Designing a nanobody against a phage ABA sandwich domain

The target is a phage ABA sandwich domain-containing protein, and the sequence used here may be just one domain of it. The site is a patch of strands and loops bearing both aromatic and charged side chains. Every structure and binding change described here is a computational prediction, not an observation.

Target sequence: MNDRELLELAAKAAGLDLRWNEFWKGMYRLSADKVKGEHWDANSLWNPLADDGDALRLAVKLNLIVGAYGSYASVGETYDKQKLAPDVAEFICWHHETRGDQCAALRRAITRAAAEIGKNMGAA

Starting nanobody (VHH): EVQLVESGGGLVQAGGSLGLSCSASGLTSTIADMGWYRQAPGKQREFVARISKRRITVYADTVKGRFTISRDNAKNTVYLQMNSLKPEDTAVYYCSSADEDMKAYWGQGTLVTVSS

The two are predicted to dock like this:
């Protein structure tokens, strides 16, 4: 799954109305204006793979369990019987991207966990 | 009246390094994204790297690990440090910036030639 697919699915999981801008290679808001028509909002860039704040807010929004260890990062879903998956068990997702950049590894683990949630959001 | 001026292009041996800069003038401090594209002869212009106001970066896969984009907000300048250059990196490099609606403005380009 490439970074675009991860970001699109993670945005879906978080309920964010964002679109991929191919020129600037990122997720942004595309709005409609009665005078301008459709226009992008340059200040709306969202990237939990690259921004600590976006990653943290994503983890909080989705109630993720986040573990940061010396040599790896892990992320898992918390239990919530009343949301998307009534029988989601608490677990630690054992994803670890790089050994040299702990923040980037954690951001990627959070984003991959969110994308898995978004991928599993199907027709009910 | 946004004006973008690139500098730093030239001829370099394969494996070498080169630094590009692009100064923006005639603009407010509301420039959002800044970036670099390149165009090799007979090919379409392709994305190289971009950096947001919050310094969030994205790189093309072909340059990841070799190129570093940075910006100096006080000087309204974006930089591209190119290391481990290859003949395939030979191109005209264009600076680009976005306004608040993400409309792109372009510089005139600077030629980078990487010889074997």

Numbering runs sequentially along each chain, without an antibody numbering scheme. Residues belong to the binder unless marked as the target's.

In the starting model, framework residues Y37 and W106 join A104 of CDR3 against target F23, while F47 rests on target K25. D33 of CDR1, R50 of CDR2, and A98 and M102 of CDR3 surround target W24. Further along the site, R54 and I56 of CDR2 meet target D51. This design is the running best until a variant improves on it.

Is the combination of G35→L, A98→T and D101→A a gain in affinity? No, it is predicted to reduce affinity sharply. G35 in CDR1 grazes target W24, A98 packs against that ring, and D101 in CDR3 forms a salt bridge with target K36. The variant has no reliable modelled pose. Crowding near the tryptophan or loss of the charge pair could contribute, but the effects cannot be separated.

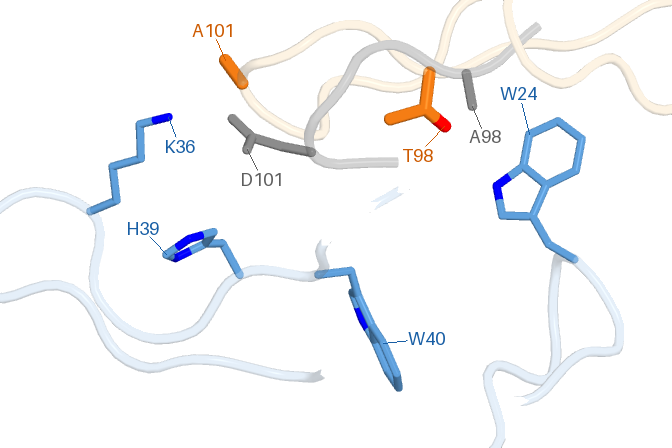
A98→T and D101→A overlaid on the earlier pose near target W24, K36, H39 and W40, with old side chains gray, new ones orange and target residues blue. Dashes in these pictures mark polar contacts in a single prediction; the description keeps to bonds found in a majority of the models.

Is the S96→W variant a weaker or stronger partner for the target? Much weaker, the model predicts. S96 in CDR3 lightly touches target F23 and W24, and with tryptophan there, no convincing complex emerges. Aromatic neighbours can welcome another ring, but this position probably lacks room for one.

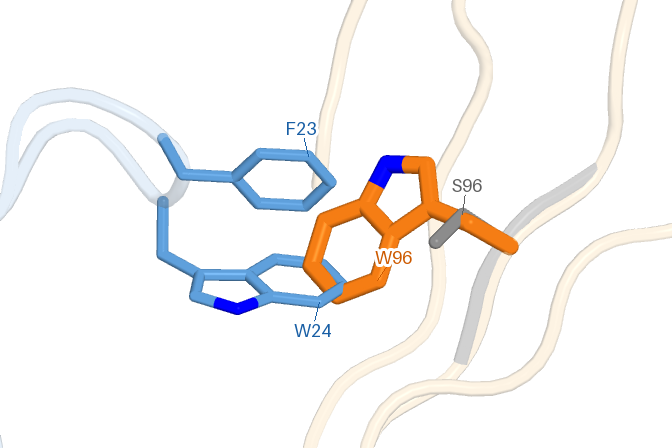
S96→W overlaid on the earlier pose, beside target F23 and W24.

Would R54→P, A98→L and M102→F together be a gain or a loss for binding? A large predicted loss. R54 forms salt bridges with target D51 and D54, A98 lies against target W24, and M102 nestles among target N21, W24, Y28, W40, D41 and A42. The variant cannot be placed with confidence. Proline may constrain CDR2, and leucine and phenylalanine may overfill their spaces.

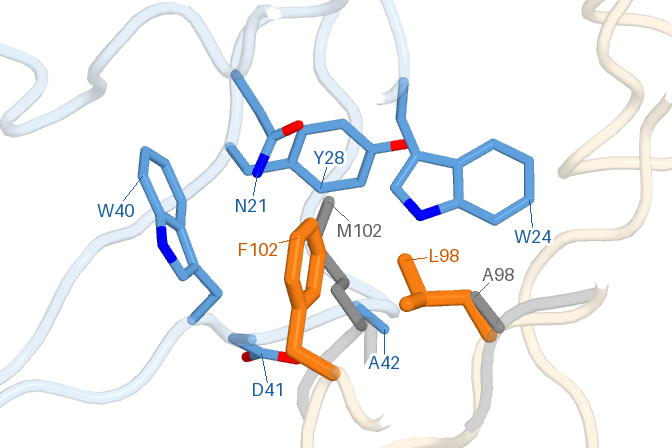
M102→F and A98→L with target N21, W24, Y28, W40, D41 and A42.

Do D33→L, I56→Y and D101→N together raise affinity? No, predicted affinity is about unchanged. L33 keeps the contact with target W24 and replaces the aspartate's hydrogen bond to target Y28 with packing. Y56 lies against target L45 and D51, as isoleucine does, and adds a hydrogen bond to D51. N101 gives up the salt bridge to target K36 and only brushes target H39 and W40. R54 also loses its bridge to target D54, along with its unfavorable closeness to target R57. Gains and losses may cancel, and the starting design remains the running best.

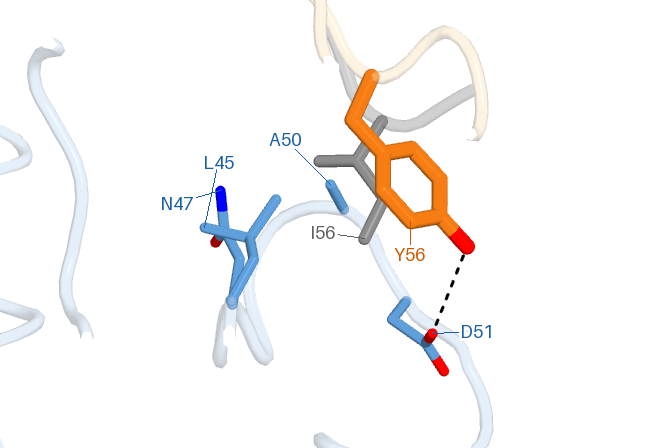
I56→Y with target L45, N47, A50 and D51.

Is the variant with S52→K, K53→R and V58→P a weaker or stronger partner? Far weaker, by prediction. The original CDR2 residues make only glancing contact, with target L45, N43 and K25 respectively, yet the variant finds no dependable pose. Those light contacts do not explain so large a drop. Proline might disturb the binder's backbone, or lysine might fit poorly beside the target's leucine.

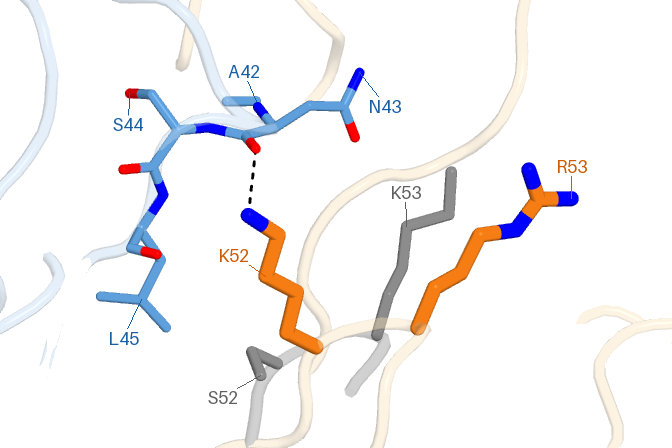
S52→K and K53→R with target A42, N43, S44 and L45.

Would I56→L, V58→S and S96→N be a gain or a loss? A heavy loss in computed binding. I56 packs against target L45 and D51, V58 skims target K25, and S96 sits at the edge of target F23 and W24. The model cannot settle on a complex for the variant. A larger polar group may suit those rings poorly, though either CDR2 mutation could also be responsible.

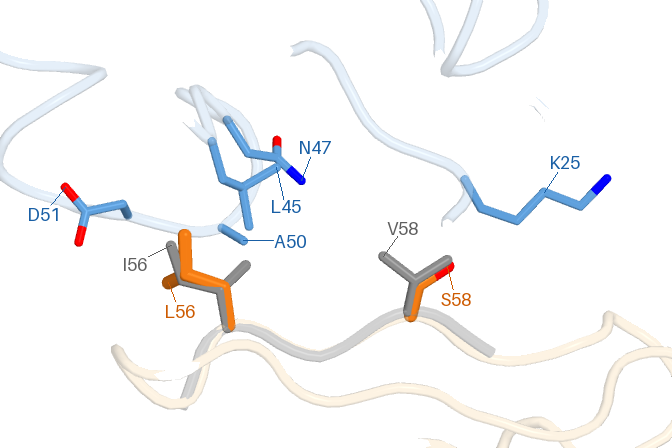
I56→L and V58→S with target K25, L45, N47, A50 and D51.

Is E100→Y a gain-of-affinity substitution? No, modelled affinity falls steeply. E100 in CDR3 makes a backbone-to-backbone hydrogen bond with target A42. Tyrosine could in principle make the same bond, so that contact alone does not explain why the pose becomes uncertain. The ring may change how the loop sits.

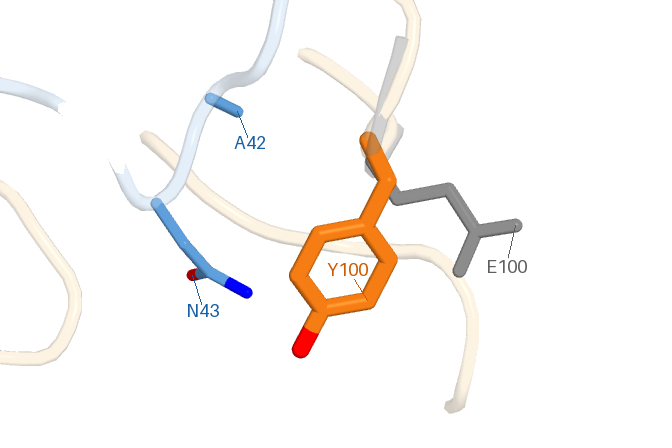
E100→Y with target A42 and N43.

Is the D33→Y variant a weaker or stronger partner? Weaker, according to the model. D33 packs against target W24 and hydrogen-bonds to target Y28, whereas the tyrosine variant yields no trustworthy pose. Leucine also gives up that bond in an earlier variant without an overall loss, so the ring's size or shape is the likelier problem.

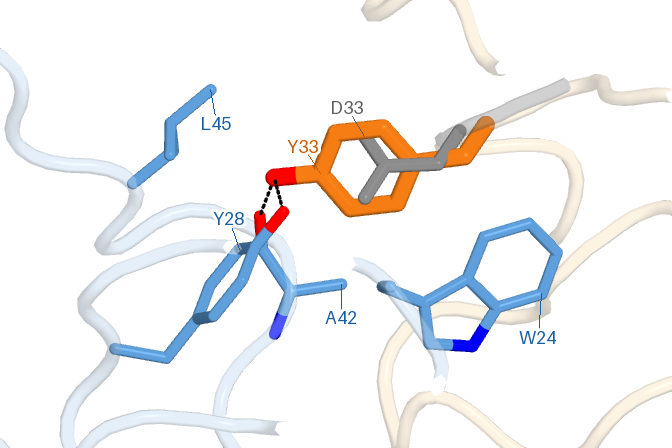
D33→Y with target W24, Y28, A42 and L45.

Would D33→W, V58→E and M102→L be a gain or a loss? The prediction is a severe loss. These mutations put a still larger ring beside target W24 and Y28, an acid near target K25, and a branched chain in the methionine's pocket. The model supports no particular pose, so there is no evidence of a new salt bridge to the lysine. Poor fit at 33 or 102 is plausible, but neither is isolated.

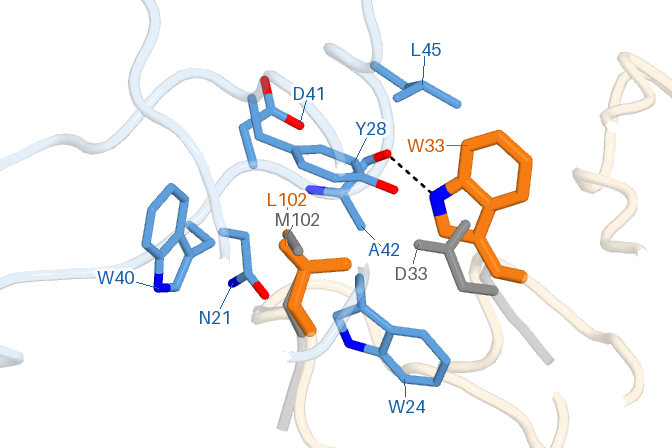
M102→L and D33→W with target N21, W24, Y28, W40, D41, A42 and L45.

Does combining R54→N, S97→A and A98→D improve affinity? No, expected affinity drops greatly. Asparagine cannot form the arginine's salt bridges to target D51 and D54. In CDR3, S97 brushes target W24 and A98 packs against it. With the variant's placement unresolved, one possible cause is the cost of burying an aspartate against that ring.

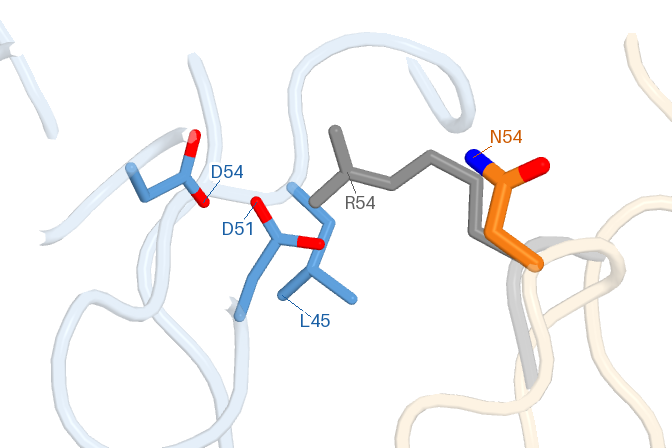
R54→N overlaid on the earlier pose, near target L45, D51 and D54.

Is the variant with R54→H, A98→Y and M102→I a weaker or stronger partner? Much weaker, the calculation suggests. Histidine is shorter than arginine and usually uncharged, tyrosine adds bulk where alanine meets target W24, and isoleucine is stiffer than the methionine lying between target W24, Y28 and W40. No credible pose results. Positions 98 and 102 may be tight fits, although all three mutations share the outcome.

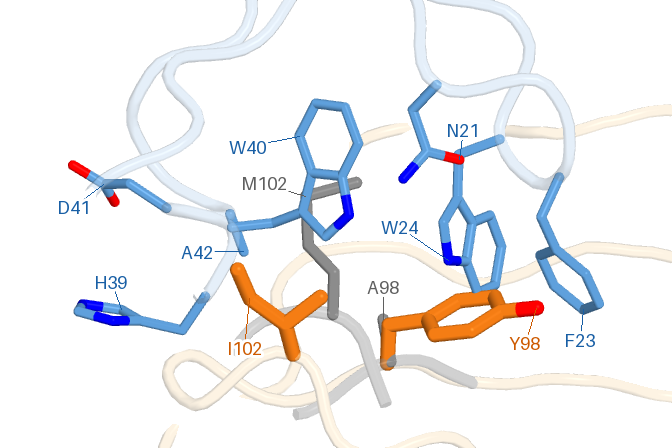
M102→I and A98→Y overlaid on the earlier pose, with target N21, F23, W24, H39, W40, D41 and A42.

Would S52→Y be a gain or a loss for binding? A predicted loss. Where serine only grazes target L45, tyrosine packs against it and hydrogen-bonds to the backbone of target W24 and K25. However, R50 loses its own hydrogen bond to the backbone of target W24. The tyrosine seems to compete with the arginine, showing how new contacts can come at a neighbour's expense.

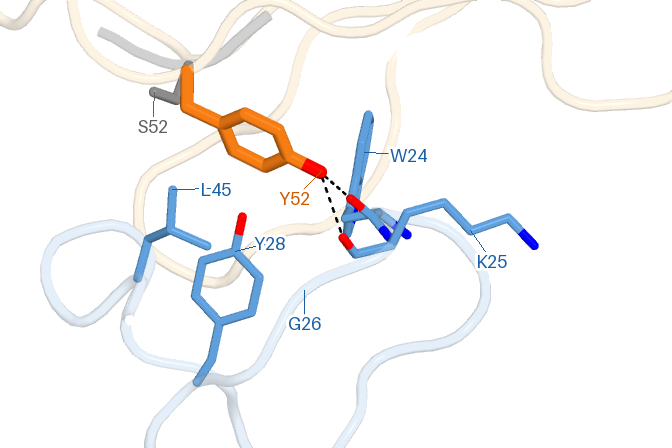
S52→Y with target W24, K25, G26, Y28 and L45.

Is M102→Y a gain-of-affinity substitution? No, it greatly reduces computed affinity. Methionine threads between the rings of target W24, Y28 and W40, while tyrosine leaves the complex poorly defined. Here the position is tested alone, and the result suggests that the pocket prefers a flexible, unbranched chain. That also fits the earlier losses involving phenylalanine, leucine and isoleucine.

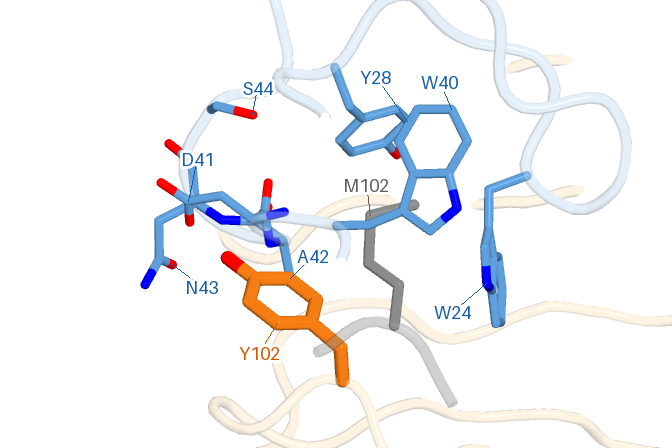
M102→Y overlaid on the earlier pose, with target W24, Y28, W40, D41, A42, N43 and S44.

Is the variant with R54→G, V58→Y and S96→A a weaker or stronger partner? Stronger, the model predicts. Y58 packs against target W20 and K25, where valine only skims the lysine. A96 packs against target F23, which serine merely brushes. G54 makes no lasting target contact, giving up the salt bridges to target D51 and D54 but also removing a positive charge near target R57. The new packing may outweigh the lost bridges, though no mutation can be credited alone. All three are carried forward in the new running best.

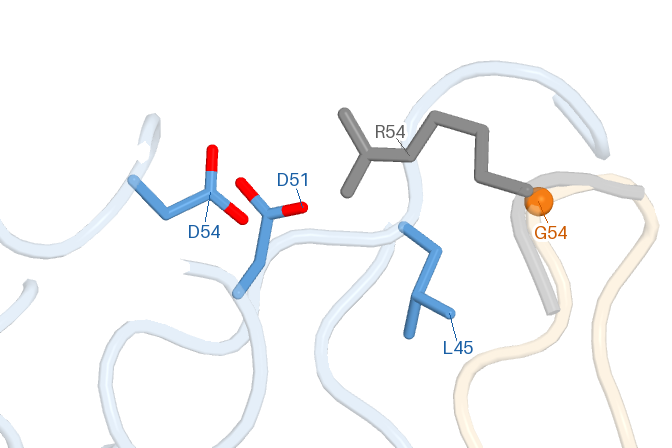
R54→G with target L45, D51 and D54.

Would D33→L on this running best be a gain or a loss? A gain in predicted binding. Aspartate contacts target W24 and hydrogen-bonds to target Y28, whereas leucine packs against both and reaches target A42. In addition, A32 now meets target A42, and R50 meets target L45. A medium-sized nonpolar chain seems to fill this space without the bulk of a ring. Its companions or the different background may have masked the benefit in the earlier variant. L33 joins the running best.

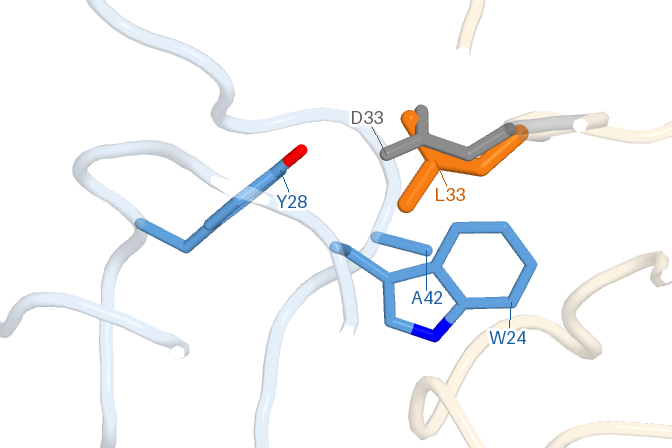
D33→L with target W24, Y28 and A42.

Does M34→I raise affinity? No, modelled affinity goes down. Methionine and isoleucine alike make only faint contact with target W24, so the contacts do not explain the loss. This residue usually points into a nanobody's core, where a branched chain might shift CDR1. M34 stays.

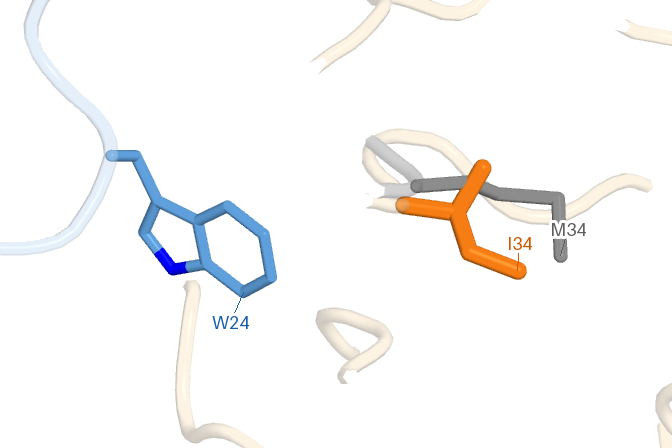
M34→I with target W24.

Is the variant with G35→I, S52→K and S97→M a weaker or stronger partner? Far weaker in the prediction. G35 and S97 lightly touch target W24, and S52 does the same with target L45. With all three enlarged, the model finds no reliable arrangement. Light contact need not mean spare room, and crowding is a plausible cause. The running best is unchanged.

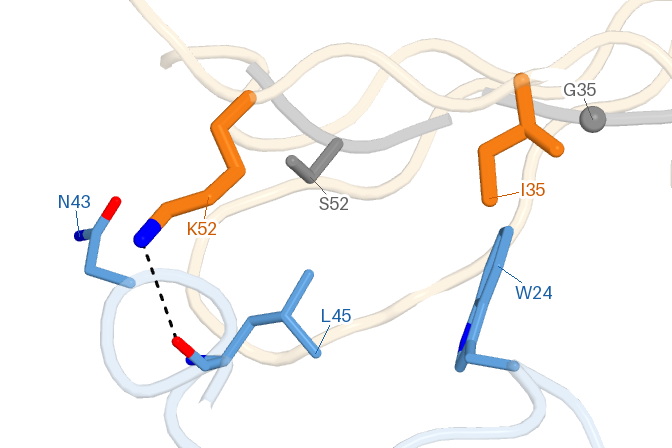
S52→K and G35→I with target W24, N43 and L45.

The best design overall carries D33→L, R54→G, V58→Y and S96→A. It is predicted to bind far better than the starting nanobody, and its interface is modelled with confidence.

Final sequence: EVQLVESGGGLVQAGGSLGLSCSASGLTSTIALMGWYRQAPGKQREFVARISKGRITYYADTVKGRFTISRDNAKNTVYLQMNSLKPEDTAVYYCASADEDMKAYWGQGTLVTVSS

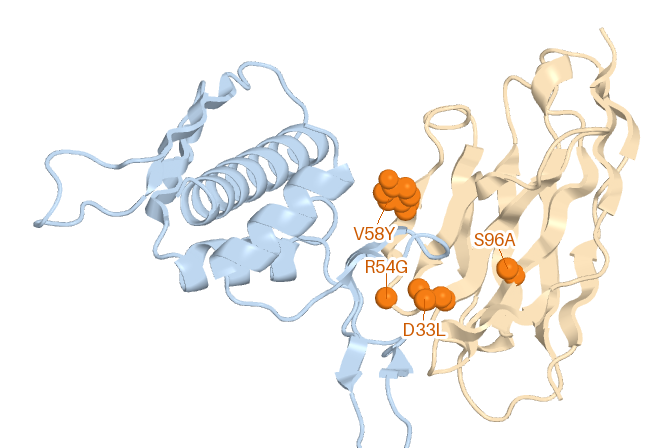
The final complex, with the target pale blue, the binder pale orange and side chains that differ from the start as orange spheres.

What the predictions favor for this target is close, largely nonpolar packing around its exposed rings. Target W24 is central, surrounded by a medium-sized aliphatic chain at 33, a small alanine at 98, a flexible methionine at 102 and R50, which hydrogen-bonds to the target backbone. Target F23 is covered by Y37, A96, A104 and W106. Target W20 and K25 accommodate an aromatic ring at 58, with F47 also against the lysine, and I56 covers target L45, A50 and D51. The support for Y58 and A96 comes from their joint introduction with G54.

The predictions also favor keeping E100, whose backbone bonds to target A42, and M34, while the salt bridges from position 54 appear dispensable. They argue against aromatic rings at 33, 52, 96, 100 and 102. Larger side chains at 35 and 98 also look risky, though these appear only in combinations.